# A minibinder on the strands and loops of a MarR family regulator

## The starting design and how it sits

The starting design is a 65-residue, three-helix minibinder set against a MarR family transcriptional regulator from Alphaproteobacteria. Every structure and binding outcome here is computed, and none is measured.

Target sequence: MSFKLDDFLPYQLSTASNAVSDLIASEYKSRFGLKIPEWRVMAILGSRGASTQRHLVEATLMDKVTVNRAVKTLVDRALLVRSPNSSDGRSHHLMLSVTGRDLYDQIMPAAQAMEKKIMAVLSADELAQLSAILAKVKQSADEIAGS

Starting binder: SEIKDRFYEFVFQYLSKRNAKSKEEFKKAMKEAKKLLREKAKKSGNEKEAEEVIKELDEYFKKYQ

The two are predicted to dock like this:
């Protein structure tokens, strides 16, 4: 059997994820000038509260350079505040500014509405199965990486 | 210092939890955070570190006034 990329499940997961992310990004990209990495950082801070850059790398599953660039852009735009103390290489603490919180509150409902629109093609049973399957696959991958 | 990092964590967690939606709400939340930080530091004998954090926060947030 020859390899077919379209049948390779990691590829299928990536293409679906990218398509969904691009549609959700249409709710904030042109209107607010945010790139996907910047929105992901804001979404973590808005939903979980203050965090460090290390925790953002872990939570967003983006590489360190991408996270650092997104954080710098957001701080420069006054959408994040960063603790002034970074003595001896310790990570800054980050949170949404007042302006950043306002932007998050405008975007998140629109992003959730788009999520519902995308997932409307699935039945309730299919949604539950998809969620369970994704969790099972992630757990299997995490266990293999930890062994 | 590790103590100052924990104090910054405390302040930022408190402020983010308040979800301030205006500059007025943020200033009020910051005032309360400083009060709570001083109380916490007094109990643990770390008043010097708390005052350093407060001074740095005051300097940092001047430009966001």
């Amino acid at each position: 059997m020859s390899f077919k990329l379209d049948d390779f499940l990691p590829y299928q997961l990536s293409t679906a994820s990218n398509a969904v992310s691009d549609l959700i990004a249409s709710e904030y990209k042109s209107r607010f000038g945010l790139k996907i990495p910047e929105w992901r950082v804001m979404a973590i801070l808005g939903s979980r509260g203050a965090s460090t850059q290390r925790h953002l790398v872990e939570a967003t599953l983006m590489d360190k350079v991408t996270v650092n660039r997104a954080v710098k852009t957001l701080v420069d735009r006054a959408l994040l505040v960063r603790s002034p103390n970074s003595s001896d290489g310790r990570s800054h603490h980050l949170m949404l500014s007042v302006t950043g919180r306002d932007l998050y509150d405008q975007i998140m409902p629109a992003a959730q509405a788009m999520e519902k629109k995308i997932m409307a093609v699935l039945s309730a049973d299919e949604l539950a199965q998809l969620s369970a399957i994704l969790a099972k696959v992630k757990q299997s991958a995490d266990e293999i990486a930890g062994s | 210092s590790e103590i100052k990092d924990r104090f910054y964590e405390f302040v930022f967690q408190y402020l983010s939890k308040r979800n301030a939606k205006s500059k007025e709400e943020f200033k009020k939340a910051m005032k309360e955070a400083k009060k709570l930080l001083r109380e916490k530091a007094k109990k643990s004998g770390n008043e010097k570190e708390a005052e350093e954090v407060i001074k740095e926060l005051d300097e940092y947030f001047k430009k966001y006034q």

Binder helix 1 lies across the target's strands and adjoining loops, with F12 resting on target V81 to S83 and H93 to M95. Helix 2 brings F26 against target V98, while helix 3 covers target V81 and P84. In the loop after helix 1, binder N19 hydrogen-bonds to target R101, and binder K21 forms a salt bridge with target D105. This design is the first baseline, and each step modifies the baseline of the moment.

## Helix 1 beside target H93 and A50

Step 1 makes E9→T in helix 1, and the design ranks lower. The glutamate lies against target H93, whereas threonine hydrogen-bonds to it. Some packing is gained elsewhere, but binder Q13 loses its hydrogen bond to the backbone of target A50, which may outweigh the gains. E9 stays.

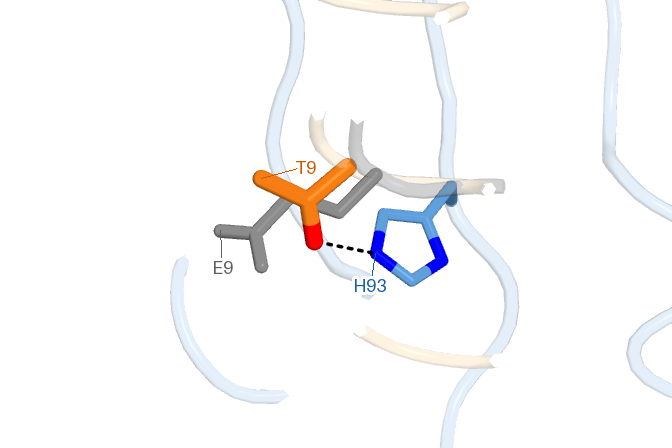
E9→T beside target H93, with the old side chain in gray, the new one in orange and the target in blue. Each close-up shows one of several predicted models, with close polar atoms joined by dashes; a bond that most other predictions lack is treated as absent in the text.

Step 2 tries Q13→F, a turn further along, and predicted affinity falls. Glutamine hydrogen-bonds to the backbone of target A50, while phenylalanine only grazes that residue. The ring has no polar group to replace the bond, a likely reason for the drop. Q13 is retained.

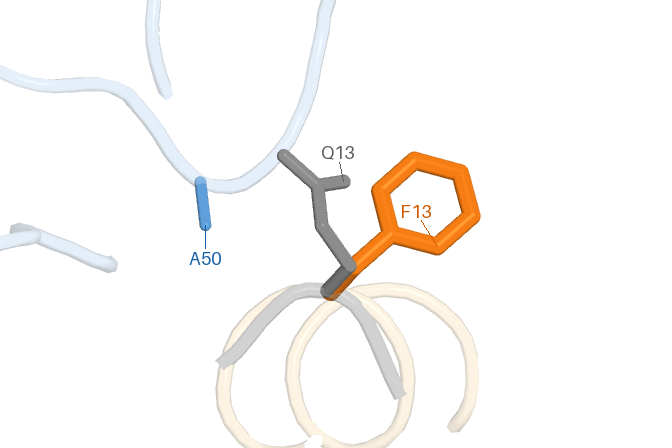
Q13→F next to target A50.

## The binder's loops and helix 2

In step 3, N19→K in the loop after helix 1 ranks higher. Asparagine's hydrogen bond to target R101 gives way to lysine packing against it. This brings two positive charges close, so the contacts do not readily explain the gain, though a flexible lysine may lend its carbon chain while turning its tip toward water. K19 enters the baseline.

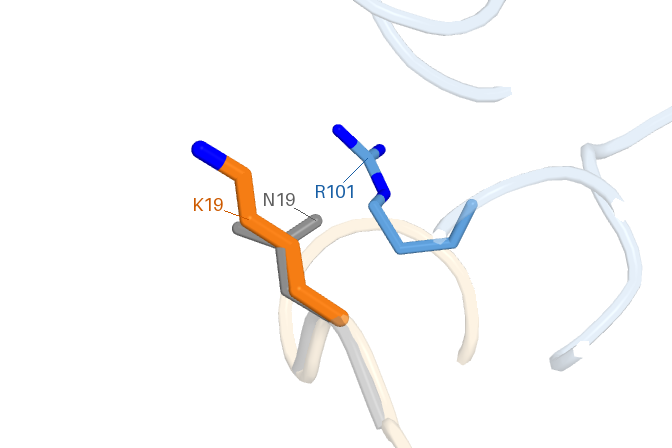
N19→K next to target R101.

Step 4, Y64→H in the binder's tail, leaves the ranking about level. Neither ring holds a consistent contact with the target in this pose, which fits the lack of effect. The baseline keeps Y64.

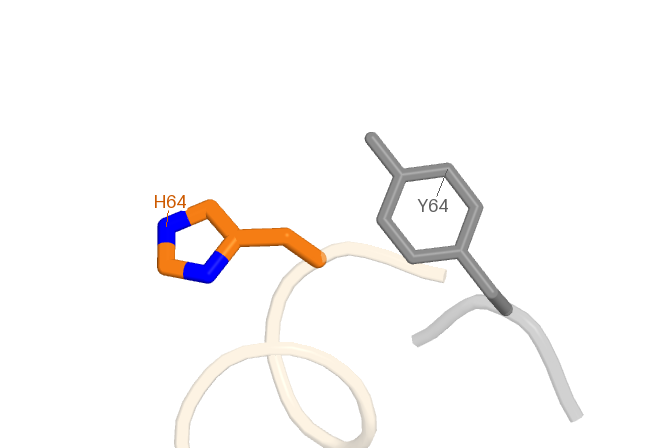
Y64→H, with the old binder overlaid on the new pose and no target residue near enough to draw.

Step 5 puts F26→L into helix 2, and the result is inferior by the score. Both side chains rest on target V98. Binder Y60 gains packing with target R82, but binder S16 loses touch with target M95. The smaller leucine may support the neighboring interface less well, and F26 remains.

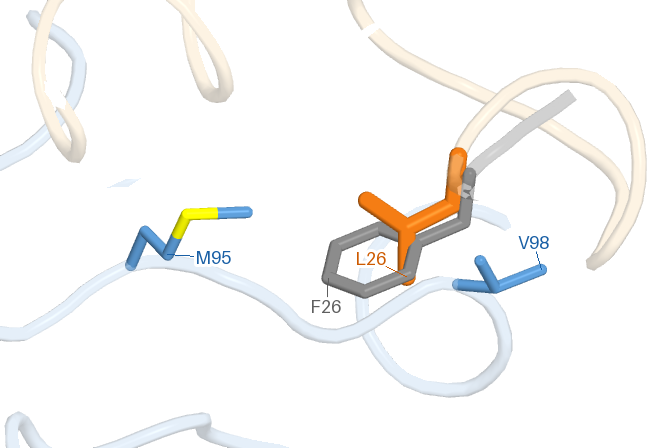
F26→L with target M95 and V98.

## Around the target's loop between the strands

Step 6 makes D5→A near the start of helix 1, and predicted affinity falls sharply. Aspartate hydrogen-bonds to target H93, but with alanine the binder cannot be placed reliably. There are no new contacts to read, so the loss of a polar anchor is only an inference. D5 stays.

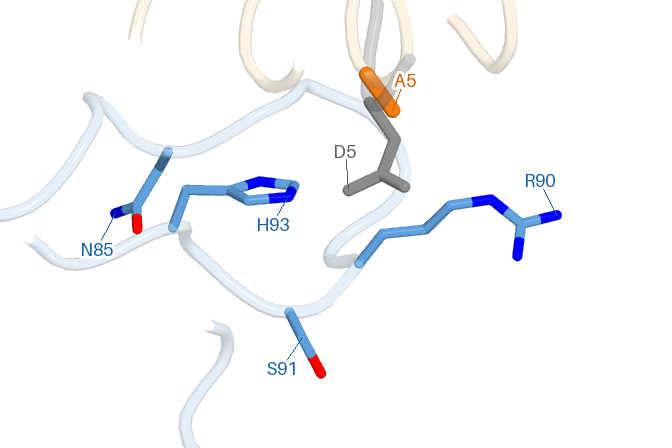
D5→A among target N85, R90, S91 and H93.

With Y60→V in helix 3, step 7 is predicted to bind better. Tyrosine lies on target V81 and hydrogen-bonds to the backbone of R82, whereas valine sits against target P84. Binder S16 loses contact with target M95, but binder Y64 now meets target A78 and L80 and bonds to the L80 backbone. Removing bulk may let the tail settle onto the target. V60 is carried forward.

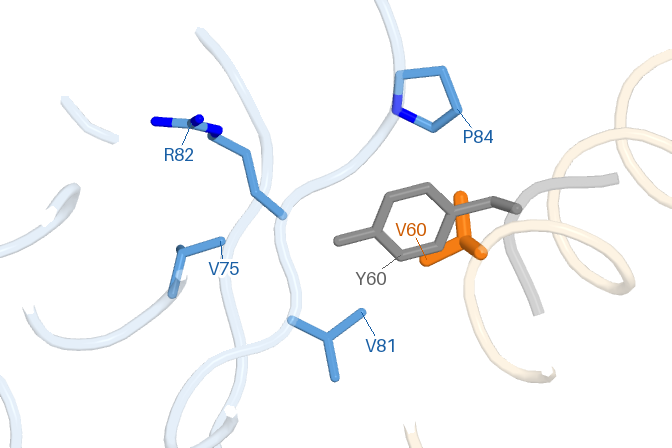
Y60→V with target V75, V81, R82 and P84.

## The loop at target R101 and the binder's tail

Step 8 introduces K19→V, which ranks far lower. Valine leans on target R101 just as lysine does, so the contacts leave the drop unexplained. A short, branched, nonpolar side chain may suit this loop poorly. The baseline keeps K19.

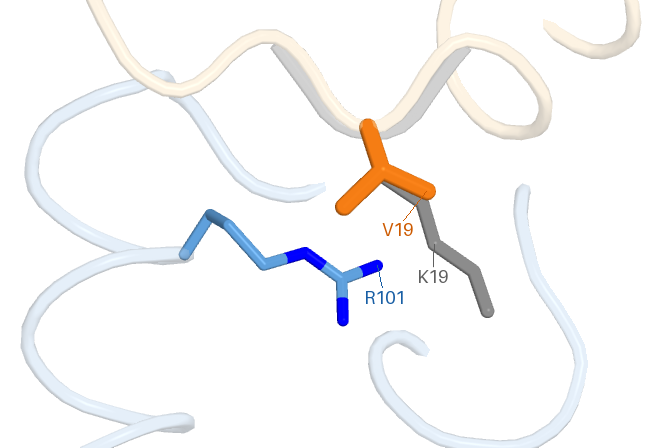
K19→V next to target R101.

Step 9 combines E9→R/Y64→H, and the pair is expected to hurt. Arginine preserves the packing against target H93. Histidine keeps target A78 and V81 but gives up tyrosine's contacts with L80 and S97, including the backbone hydrogen bond. Binder S16 regains target M95, while binder Q13 loses its bond to target A50. Neither substitution can be blamed alone, and neither is kept.

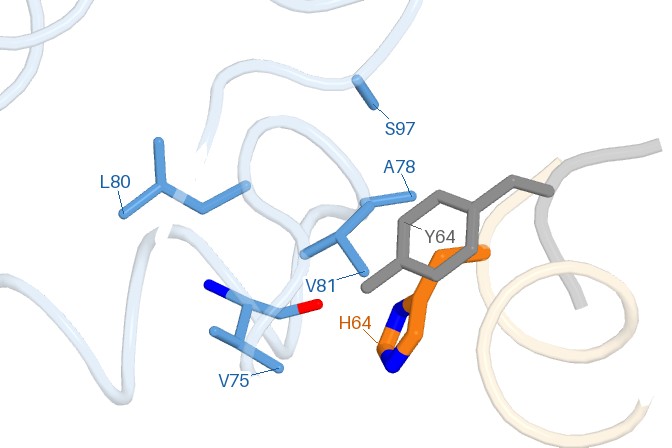
Y64→H with target V75, A78, L80, V81 and S97.

Step 10 combines M30→L/Y64→H, and predicted affinity rises. Position 30, in helix 2, has no persistent target contact with either side chain. Histidine touches target A78, V81 and S97 but lacks tyrosine's packing and hydrogen bond at L80. Elsewhere, binder D5 gains packing against target H93, and binder S16 and F61 against target M95. Leucine might adjust how the helices fit together, but the credit belongs to the pair, since Y64→H was tested alone only before the tail engaged. Both join the baseline.

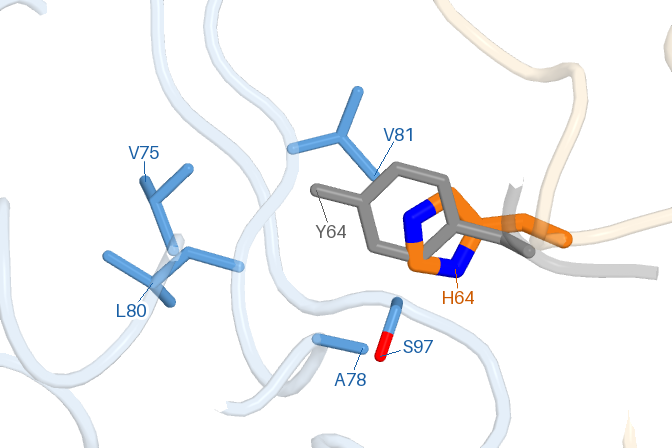
Y64→H among target V75, A78, L80, V81 and S97.

## Near target R90 and R101

In step 11, D5→L is far inferior by the score. In this baseline, aspartate lies against target R90 and H93, forming a salt bridge with the arginine and hydrogen bonds with the histidine. Leucine retains only packing against H93. Together with the alanine result, this suggests that the site needs the charge and hydrogen bonding of the carboxylate. D5 remains.

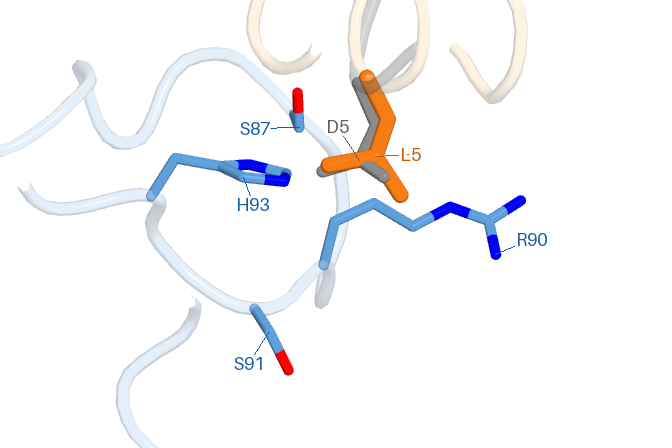
D5→L among target S87, R90, S91 and H93.

Step 12 makes A20→N in the loop after helix 1, and the design ranks much lower. Both residues merely brush target V98 and R101, so the contacts offer no explanation. The loop may have little room for a larger side chain. A20 stays.

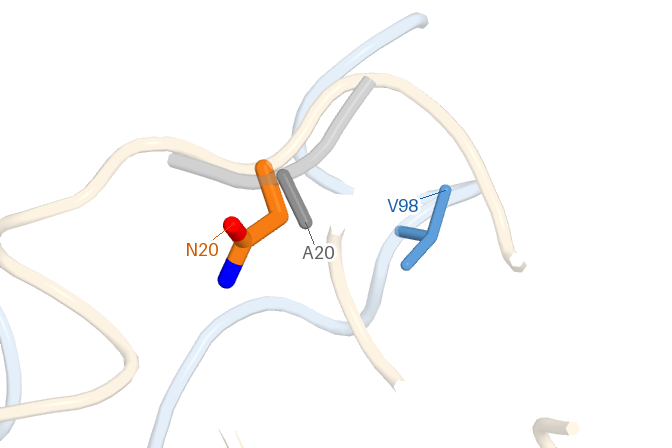
A20→N near target V98.

Step 13, K19→Y, is predicted to bind much worse. Tyrosine still lies against target R101 and removes the pairing of like charges, yet that relief brings no net benefit. As with valine, the loop may miss lysine's flexibility and affinity for water. K19 is retained.

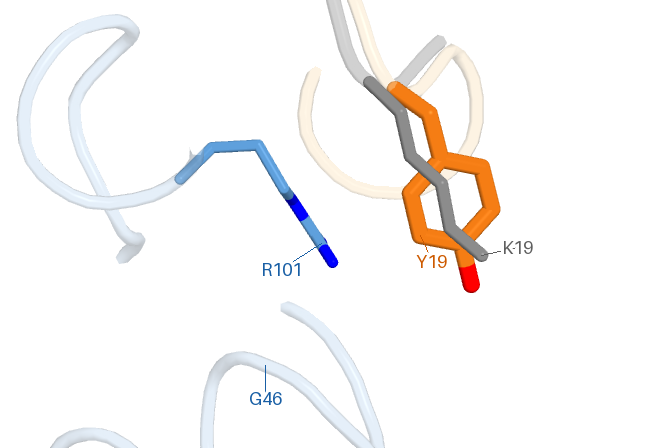
K19→Y with target G46 and R101.

## Helices 1 and 3 across the target surface

Predicted affinity falls in step 14, with Q13→M in helix 1. Methionine keeps glutamine's packing against target A50 but loses the backbone hydrogen bond, and binder D5 loses its packing with target H93. Like the phenylalanine result, this points to a need for a hydrogen-bonding side chain. Q13 stays.

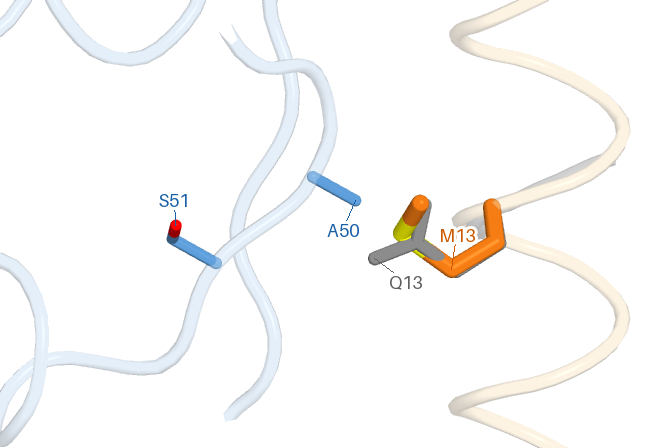
Q13→M beside target A50 and S51.

Step 15 places E56→S in helix 3 and ranks lower. Either side chain only skims target P84, but packing is lost between binder D5 and target H93, and between binder S16 and F61 and target M95. The effect may be indirect, since serine favors a helix less than glutamate does. E56 is kept.

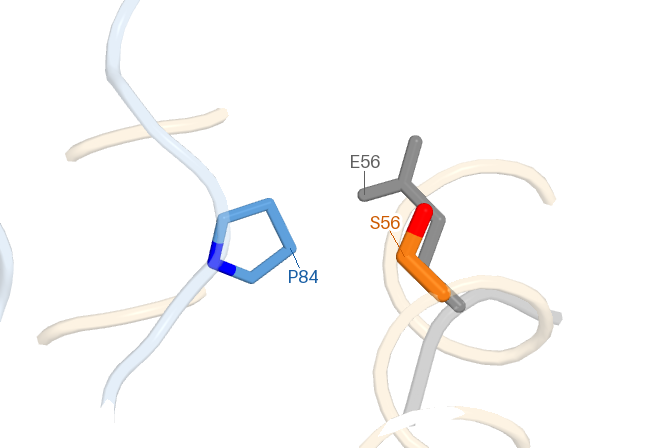
E56→S near target P84.

In step 16, F61→Y in helix 3 is expected to hurt greatly. Phenylalanine rests on target V81 and M95, while the tyrosine variant yields no trustworthy arrangement of the complex. The added hydroxyl may be hard to accommodate in this nonpolar patch, though no reliable structure supports that reading. F61 remains.

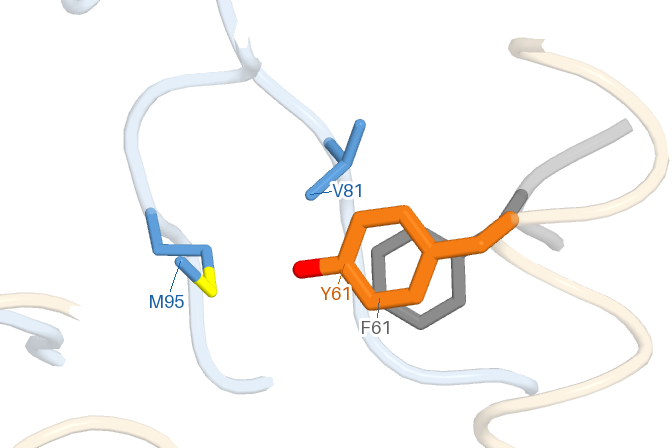
F61→Y with target V81 and M95.

## The whole interface

The best design is the baseline from step 10. It carries N19→K/M30→L/Y60→V/Y64→H, ranks far higher than the start, and has a confidently predicted interface.

Final binder: SEIKDRFYEFVFQYLSKRKAKSKEEFKKALKEAKKLLREKAKKSGNEKEAEEVIKELDEVFKKHQ

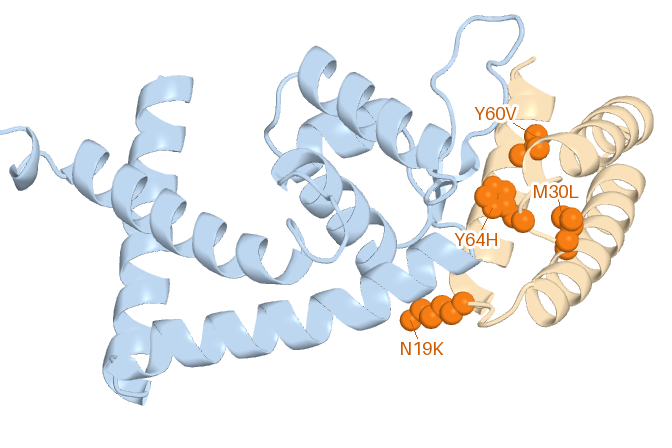
The final complex, with the target in pale blue, the binder in pale orange and the side chains that differ from the start as orange spheres.

The predictions favor a binder that covers target V81, M95 and V98 with nonpolar side chains. Binder F12 lies at the center, with Y8, L15 and S16 alongside, although none of these is varied here. Phenylalanine is preferred to leucine at binder position 26 and strongly preferred to tyrosine at 61. At 60, a compact valine against target P84 is favored, with the tail reaching target A78. Binder H64 is favored in combination with L30.

Around that patch, the predictions favor specific polar residues on the binder: aspartate at 5 for target R90 and H93, glutamine at 13 for the target A50 backbone, and lysine at 19 along target R101. They also favor keeping a small alanine at 20 and glutamates at 9 and 56. The substitutions to avoid, on these predictions, are nonpolar residues at 5 or 13, valine or tyrosine at 19, asparagine at 20, and an added hydroxyl at 61.